Mutating a nanobody against a bacterial hemerythrin

The target is a hemerythrin from an Acidobacteriota bacterium, possibly one domain of a larger protein.

Target sequence: MDATTLLKNDHDAVRALFRAFAEAGADAVSRRTLYRTIRQELQLHSRLEEQVFYPAVMRVRAEPAREAVREALEDHHVMDGLLAELDQLEPEDASYSEKMRALQASVERHIEEEESAMFAQARIHLTDERLERLGRDMAALKESLGGDGVGPGARRESTTTGV

Starting nanobody: QVQLQESGGGLVQAGGSLRLSCAASGSTSNDYFFTWYRQAPGKQREWVATMLSAKRMLYASSVEGRFTLSRDNAKNTVYLQMNSLKPEDTAVYYCNLLIDGEEYWGQGTQVTVSS

Predicted starting complex, target first:
Amino acid sequence: MDATTLLKNDHDAVRALFRAFAEAGADAVSRRTLYRTIRQELQLHSRLEEQVFYPAVMRVRAEPAREAVREALEDHHVMDGLLAELDQLEPEDASYSEKMRALQASVERHIEEEESAMFAQARIHLTDERLERLGRDMAALKESLGGDGVGPGARRESTTTGV
Amino acid sequence: QVQLQESGGGLVQAGGSLRLSCAASGSTSNDYFFTWYRQAPGKQREWVATMLSAKRMLYASSVEGRFTLSRDNAKNTVYLQMNSLKPEDTAVYYCNLLIDGEEYWGQGTQVTVSS
């Protein structure tokens, strides 16, 4: 799986979680579970980008690629701030829903810019083999950081396993 | 283009079990995220469960411990095993697939739990 496909899958996971959050109704327990899962997914996803993908895009030495990375890092900083504010709120607070909508808007904008501008630069300047290697590196890092086995799996098995 | 086909709904007595299926056609990989929603008459649609991966599932508090997600990658099918059903579980159940930024919805399957 190449790096851009892996990152798109992470983006889709976050989109699905925001959709579920919007439709969790007044169930504060479910809203808290979904928020914590969104937080975990965003933090892990940002770490893969910052440690593996963005450095490779910066090494391309094309100004549009570098600008895309700088903007993406600023987006991560903004999202980190919103997550920190949400961590101090209860799901029942009126400002919680407002902050969740702000977080979602920031994330959707970031994803759209990344999947258009940055991925275009990556596909122009990186070979398919390089993108596959970056994808494997991010999958391995994800497994080591998450410890939950969402990556390719350790080995053994199974008939219906997939990720 | 992706199409979803739900099945497995029906009428069951309280305490009973049903297994819902959501089969995806047109999917090319294991890179899809399935979510089950339900909508009872006169109520807003509500989140039931999300499969993030083969090993990561999330459940609404109202169904946790009673409902279980699973998948068969060879068939591109996700299952919702519903045990210990209650009358309040009566609803149309919808499966939702998100892939490549696009959402796909099934037509829904009716689950009716009589007391």

The site is mostly helical, running from target N9 to E41, with small and nonpolar residues (A13, A16, L17, A20) among charged ones (D12, R19, E23, E41). Numbering is sequential along each chain, not an antibody scheme, and every mutation is in the nanobody. All structures and outcomes here are computed, and none has been checked by experiment. The starting design serves as the current lead until a variant beats it.

1. D100R and G101I alter neighbouring CDR3 residues that both hydrogen-bond to target D12 through the backbone. The pair appears strongly detrimental to predicted binding and is dropped. No reliable pose emerges. Arginine removes a like-charge pairing with target D12, but the loop may not accommodate it or the loss of a flexible glycine.

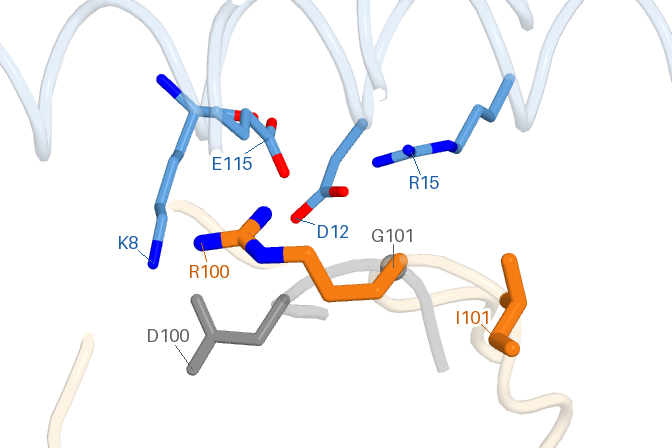
D100R and G101I laid onto the earlier pose near target K8, D12 and R15, with old side chains gray, new ones orange and target residues blue. Dashes in these pictures mark polar contacts in a single prediction; a bond that most other predictions lack is treated as absent in the text.

2. D31H replaces a CDR1 aspartate that hydrogen-bonds to target N9, while A54P changes a CDR2 residue with no lasting contact. The mutant looks like an improvement in the prediction and becomes the current lead. The pose shifts, yet neither new residue touches the target steadily, so the contacts leave the gain unexplained.

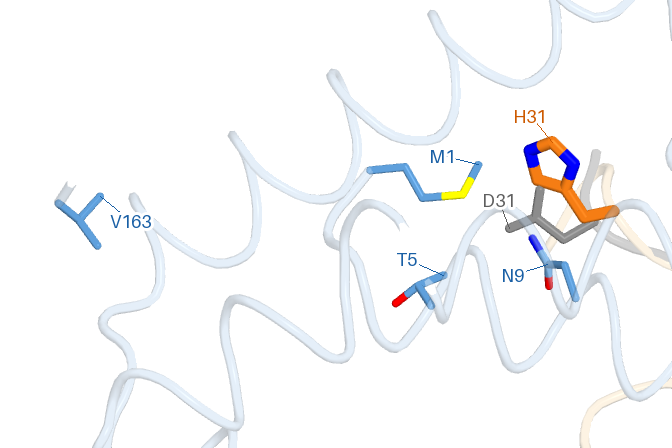
D31H near target M1, T5 and N9.

3. L52S changes the CDR2 leucine resting on target L17, and D100F changes the aspartate beside target D12. Together they are predicted to make the nanobody bind far worse, and both are discarded. With no trustworthy pose, this round cannot apportion the blame.

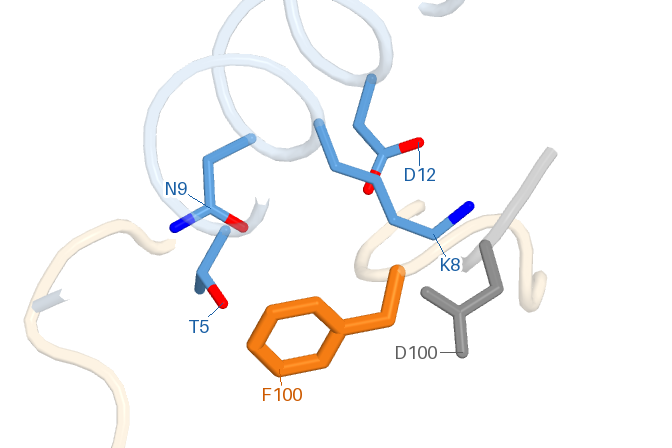
D100F near target K8, N9 and D12.

4. L52T again alters the partner of target L17, while R56K changes the CDR2 arginine that forms a salt bridge with target E41. With these mutations, the complex is expected to form much less readily, so the current lead stays. The model finds no dependable pose. Lysine keeps the positive charge, making the smaller, more polar threonine a plausible but unproven cause.

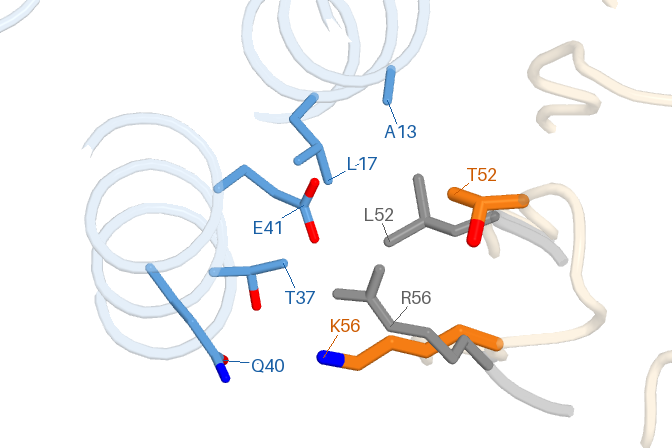
L52T and R56K laid onto the earlier pose near target L17, T37 and E41.

5. L52S now comes alone, at the contact with target L17. It appears highly detrimental to modelled binding and is rejected. Again there is no convincing pose. Serine alone is enough to do this, probably because it cannot match the nonpolar packing of leucine against leucine.

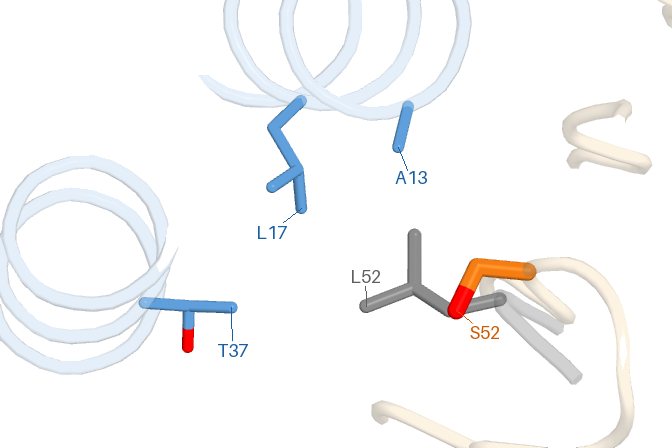
L52S laid onto the earlier pose near target A13, L17 and T37.

6. L52P puts proline in place of the same leucine facing target L17. The mutant looks like a big step backward in the prediction and is set aside. No pose can be trusted. Proline is nonpolar, but its short ring may both miss target L17 and distort CDR2.

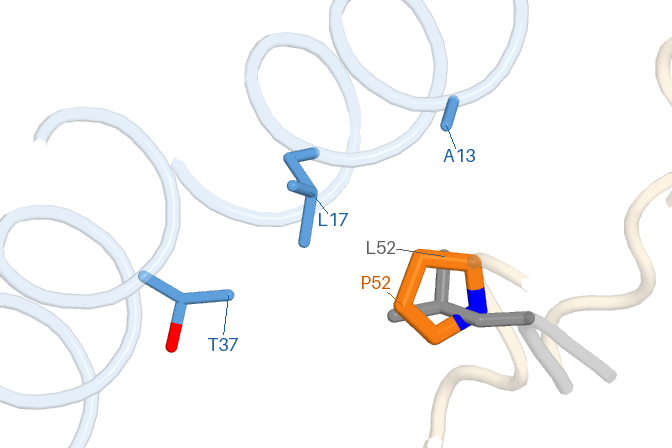
L52P near target A13, L17 and T37.

7. L52F, L58K and E103Y change residues that respectively touch target L17, touch target T37 and form a salt bridge with target R19. The trio is predicted to weaken binding greatly and is not kept. In a shifted pose, F52 reaches target L17, T37 and E41, and K58 still meets target T37. Y103 lies against target R19 without a salt bridge, and nanobody W105 loses that arginine. The lost charge pair or the added bulk could be responsible.

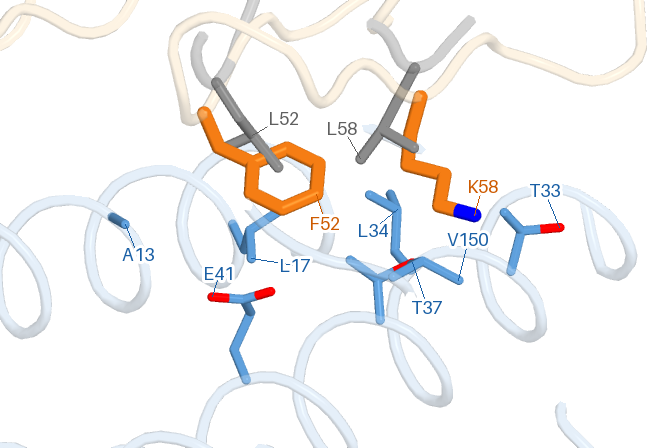
L52F and L58K near target L17, T33, T37 and E41.

8. F33Y adds a hydroxyl to the CDR1 ring lying on target D12 and A13. The complex is computed to form more readily, and this variant becomes the current lead. Y33 keeps those contacts, packs against target N9 and hydrogen-bonds to its backbone, although nanobody W105 leaves target R19. The added reach toward target N9 probably supplies the gain.

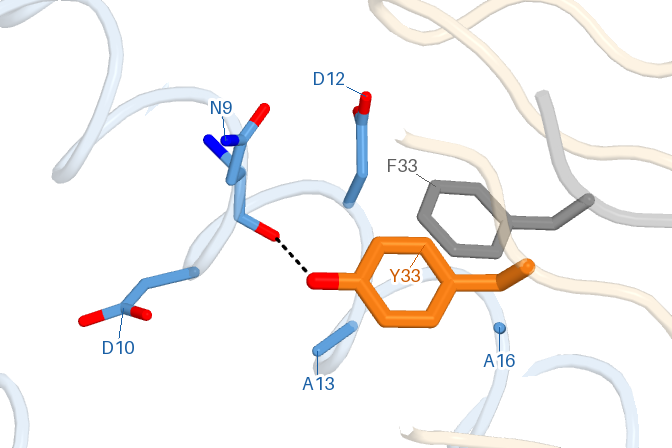
F33Y near target N9, D12 and A13.

9. Y33G removes that ring from target N9, D12 and A13, L58F changes the partner of target T37, and D100Y replaces the aspartate by target D12. The combination appears severely detrimental to predicted binding and is dropped. The pose moves: G33 only grazes target A16, and nanobody H31 loses the contact it had settled into with target N9. F58 stays on target T37, while Y100 keeps its backbone bond and adds target K8. Loosening CDR1 may contribute, but no mutation is isolated.

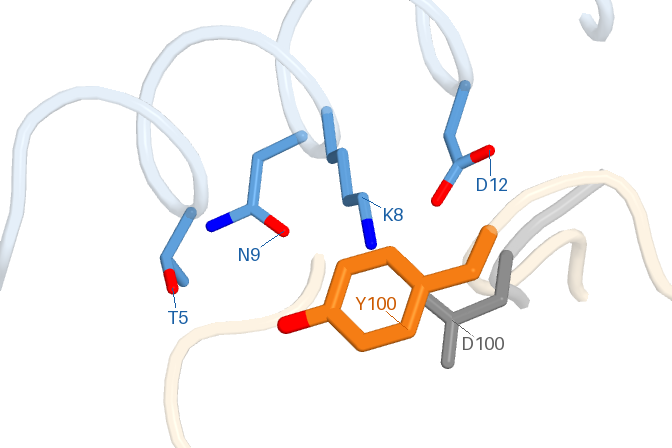
D100Y near target K8, N9 and D12.

10. N30D and K55T change CDR1 and CDR2 residues without steady contacts, while L98H replaces a CDR3 leucine on target D12, R15 and A16. The modelled mutant looks like an improvement, and all three pass into the current lead. H98 touches target R15, A16 and R19, nanobody W105 regains target R19, and nanobody W47 packs less against target E23. Histidine's flat, polar ring may suit the arginines, though the other mutations, which make the nanobody more negative, could also matter.

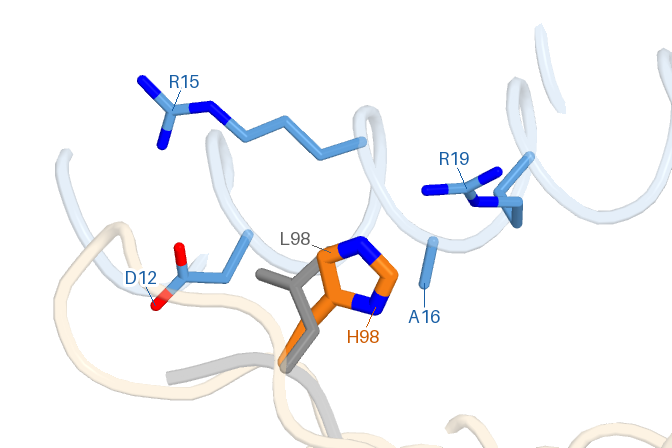
L98H near target D12, R15, A16 and R19.

11. Y33V shrinks the residue that covers target N9, D12 and A13. It is predicted to leave binding about the same and is not adopted. V33 sits on target A13 and A16, and nanobody L52 also reaches target A13. Snug nonpolar packing on these alanines apparently makes up for tyrosine's hydrogen bond.

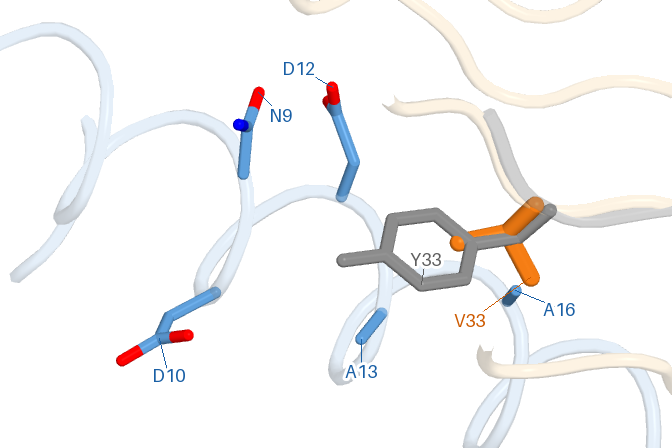
Y33V near target N9, D12, A13 and A16.

12. H31L changes the histidine now on target M1 and N9, L58A trims the partner of target T37, and I99N replaces a CDR3 residue that brushes target D12. The complex is predicted to form far less readily, so none is retained. In the altered pose, L31 has no stable contact, while A58 and N99 only skim target T33 and D12, respectively. A new salt bridge from nanobody D100 to target K8 evidently cannot compensate, perhaps because packing is lost at both ends of the site.

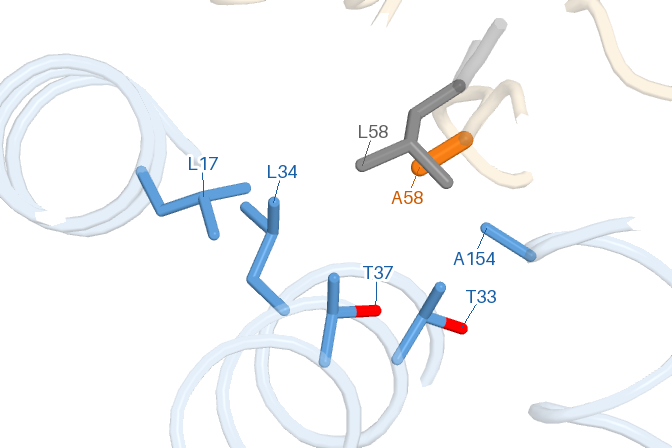
L58A near target T33, L34 and T37.

13. Y33G again strips the ring from target N9, D12 and A13, this time with T50F at a CDR2 position that scarcely reaches target A20. The pair appears inconsequential for computed binding, and the current lead stands. G33 makes little contact, but F50 covers target A16 and L17. Nanobody L52 moves from target L17 to E41, and nanobody R56 hydrogen-bonds to target Q40. The new ring may offset the missing one while taking over leucine's role.

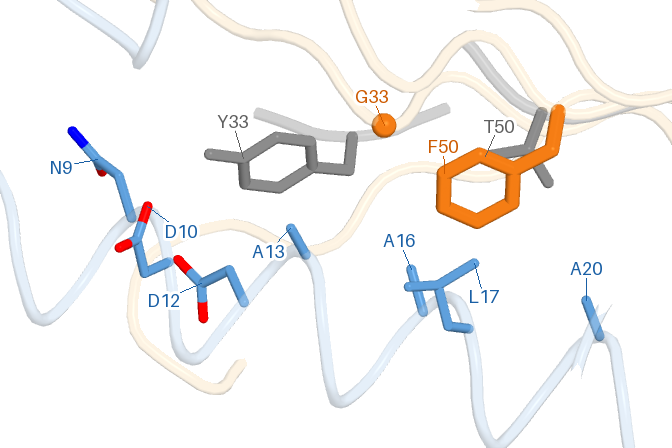
Y33G and T50F near target A13, A16, L17 and A20.

14. E102F replaces a CDR3 glutamate that makes no steady contact. Honestly, the prediction looks like a wash, and the mutation is left behind. F102 also stays clear of the target, which likely explains why so large a chemical change matters so little.

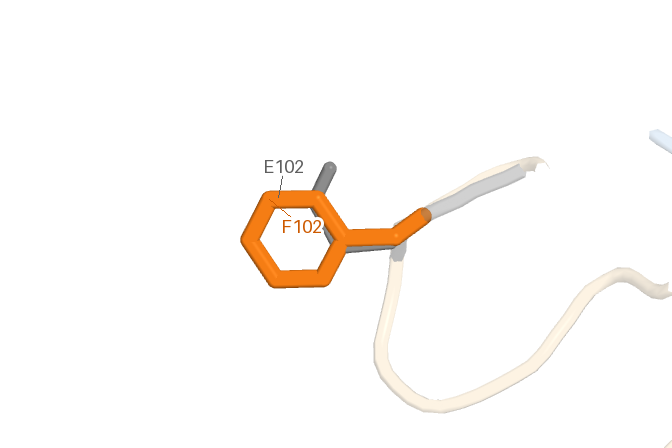
E102F, with no target residue close enough to be drawn.

15. H31F, L52S and L58V change the residues touching target M1 and N9, target L17 and target T37, respectively. They are expected to make the nanobody bind worse and are rejected. F31 loses steady contact, S52 still reaches target L17, and V58 meets target T33 and T37. Framework packing also thins, between nanobody Y37 and target R19 and between nanobody R45 and target E23. Serine is a reasonable suspect given round 5, although a pose survives here.

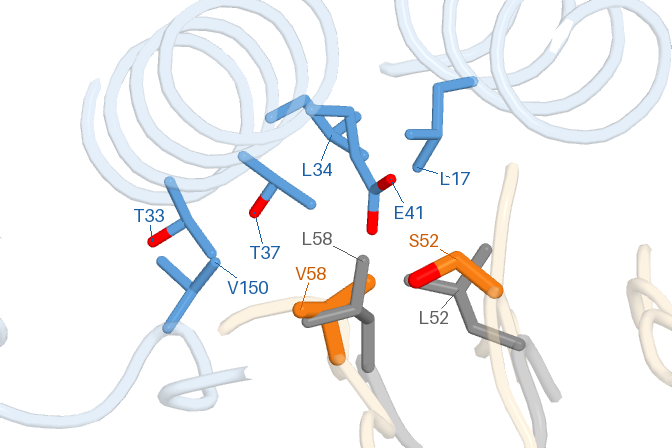
L52S and L58V near target L17, T33 and T37.

16. R56N replaces the arginine paired with target E41. The complex is predicted to form about as readily, and the current lead is unchanged. N56 hardly reaches that glutamate. The salt bridge therefore seems dispensable, perhaps because water competes well for charges at the edge of an interface.

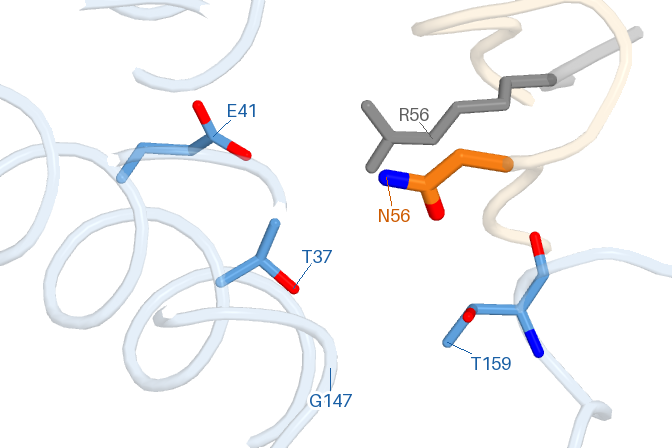
R56N near target T37 and E41.

17. H31Y, Y33S and D100Y change the residues on target M1 and N9, on target N9, D12 and A13, and beside target D12, respectively. The set appears neutral for predicted binding and is not carried forward. Y31 packs on target N9, D12 and A13 and hydrogen-bonds to the backbone of target N9 and A13, apparently standing in for the old tyrosine, while S33 makes only glancing contact. Y100 preserves the backbone bond to target D12.

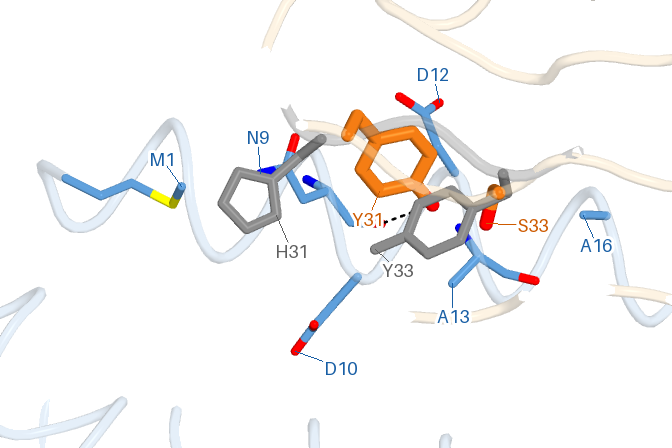
H31Y and Y33S near target N9, D12 and A13.

The best design is the lead from round 10, carrying N30D, D31H, F33Y, A54P, K55T and L98H. It is predicted to bind far better than the starting nanobody, with a confidently modelled interface.

Final nanobody: QVQLQESGGGLVQAGGSLRLSCAASGSTSDHYYFTWYRQAPGKQREWVATMLSPTRMLYASSVEGRFTLSRDNAKNTVYLQMNSLKPEDTAVYYCNLHIDGEEYWGQGTQVTVSS

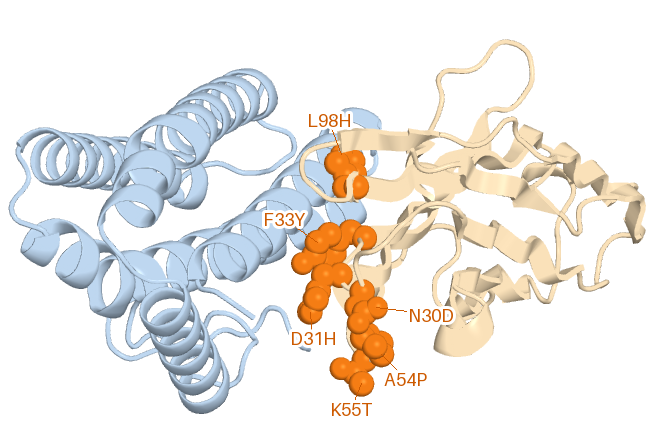
The whole final complex, with the target pale blue, the nanobody pale orange and side chains that differ from the start as orange spheres.

The predictions favor nonpolar cover for target L17, best supplied by leucine at nanobody position 52. They also favor filling the surface around target A13 and A16. Nanobody Y33 packs there and bonds to the target backbone, but valine does about as well, and a ring at position 31 or 50 seems able to compensate for a small residue at 33.

In CDR3, the favored design sets H98 against target R15, A16 and R19, pairs E103 with target R19, and bonds the backbone of positions 100 and 101 to target D12. Framework Y37, R45, W47 and S61 add aromatic and polar contacts from target R19 to L34, though they are never mutated. Nanobody positions 56 and 102 tolerate the replacements tried.

The predictions argue most clearly against serine or proline at position 52. Replacing nanobody L58 or G101, or putting leucine or phenylalanine at 31, also warrants caution, although those losses come only in combination with other mutations.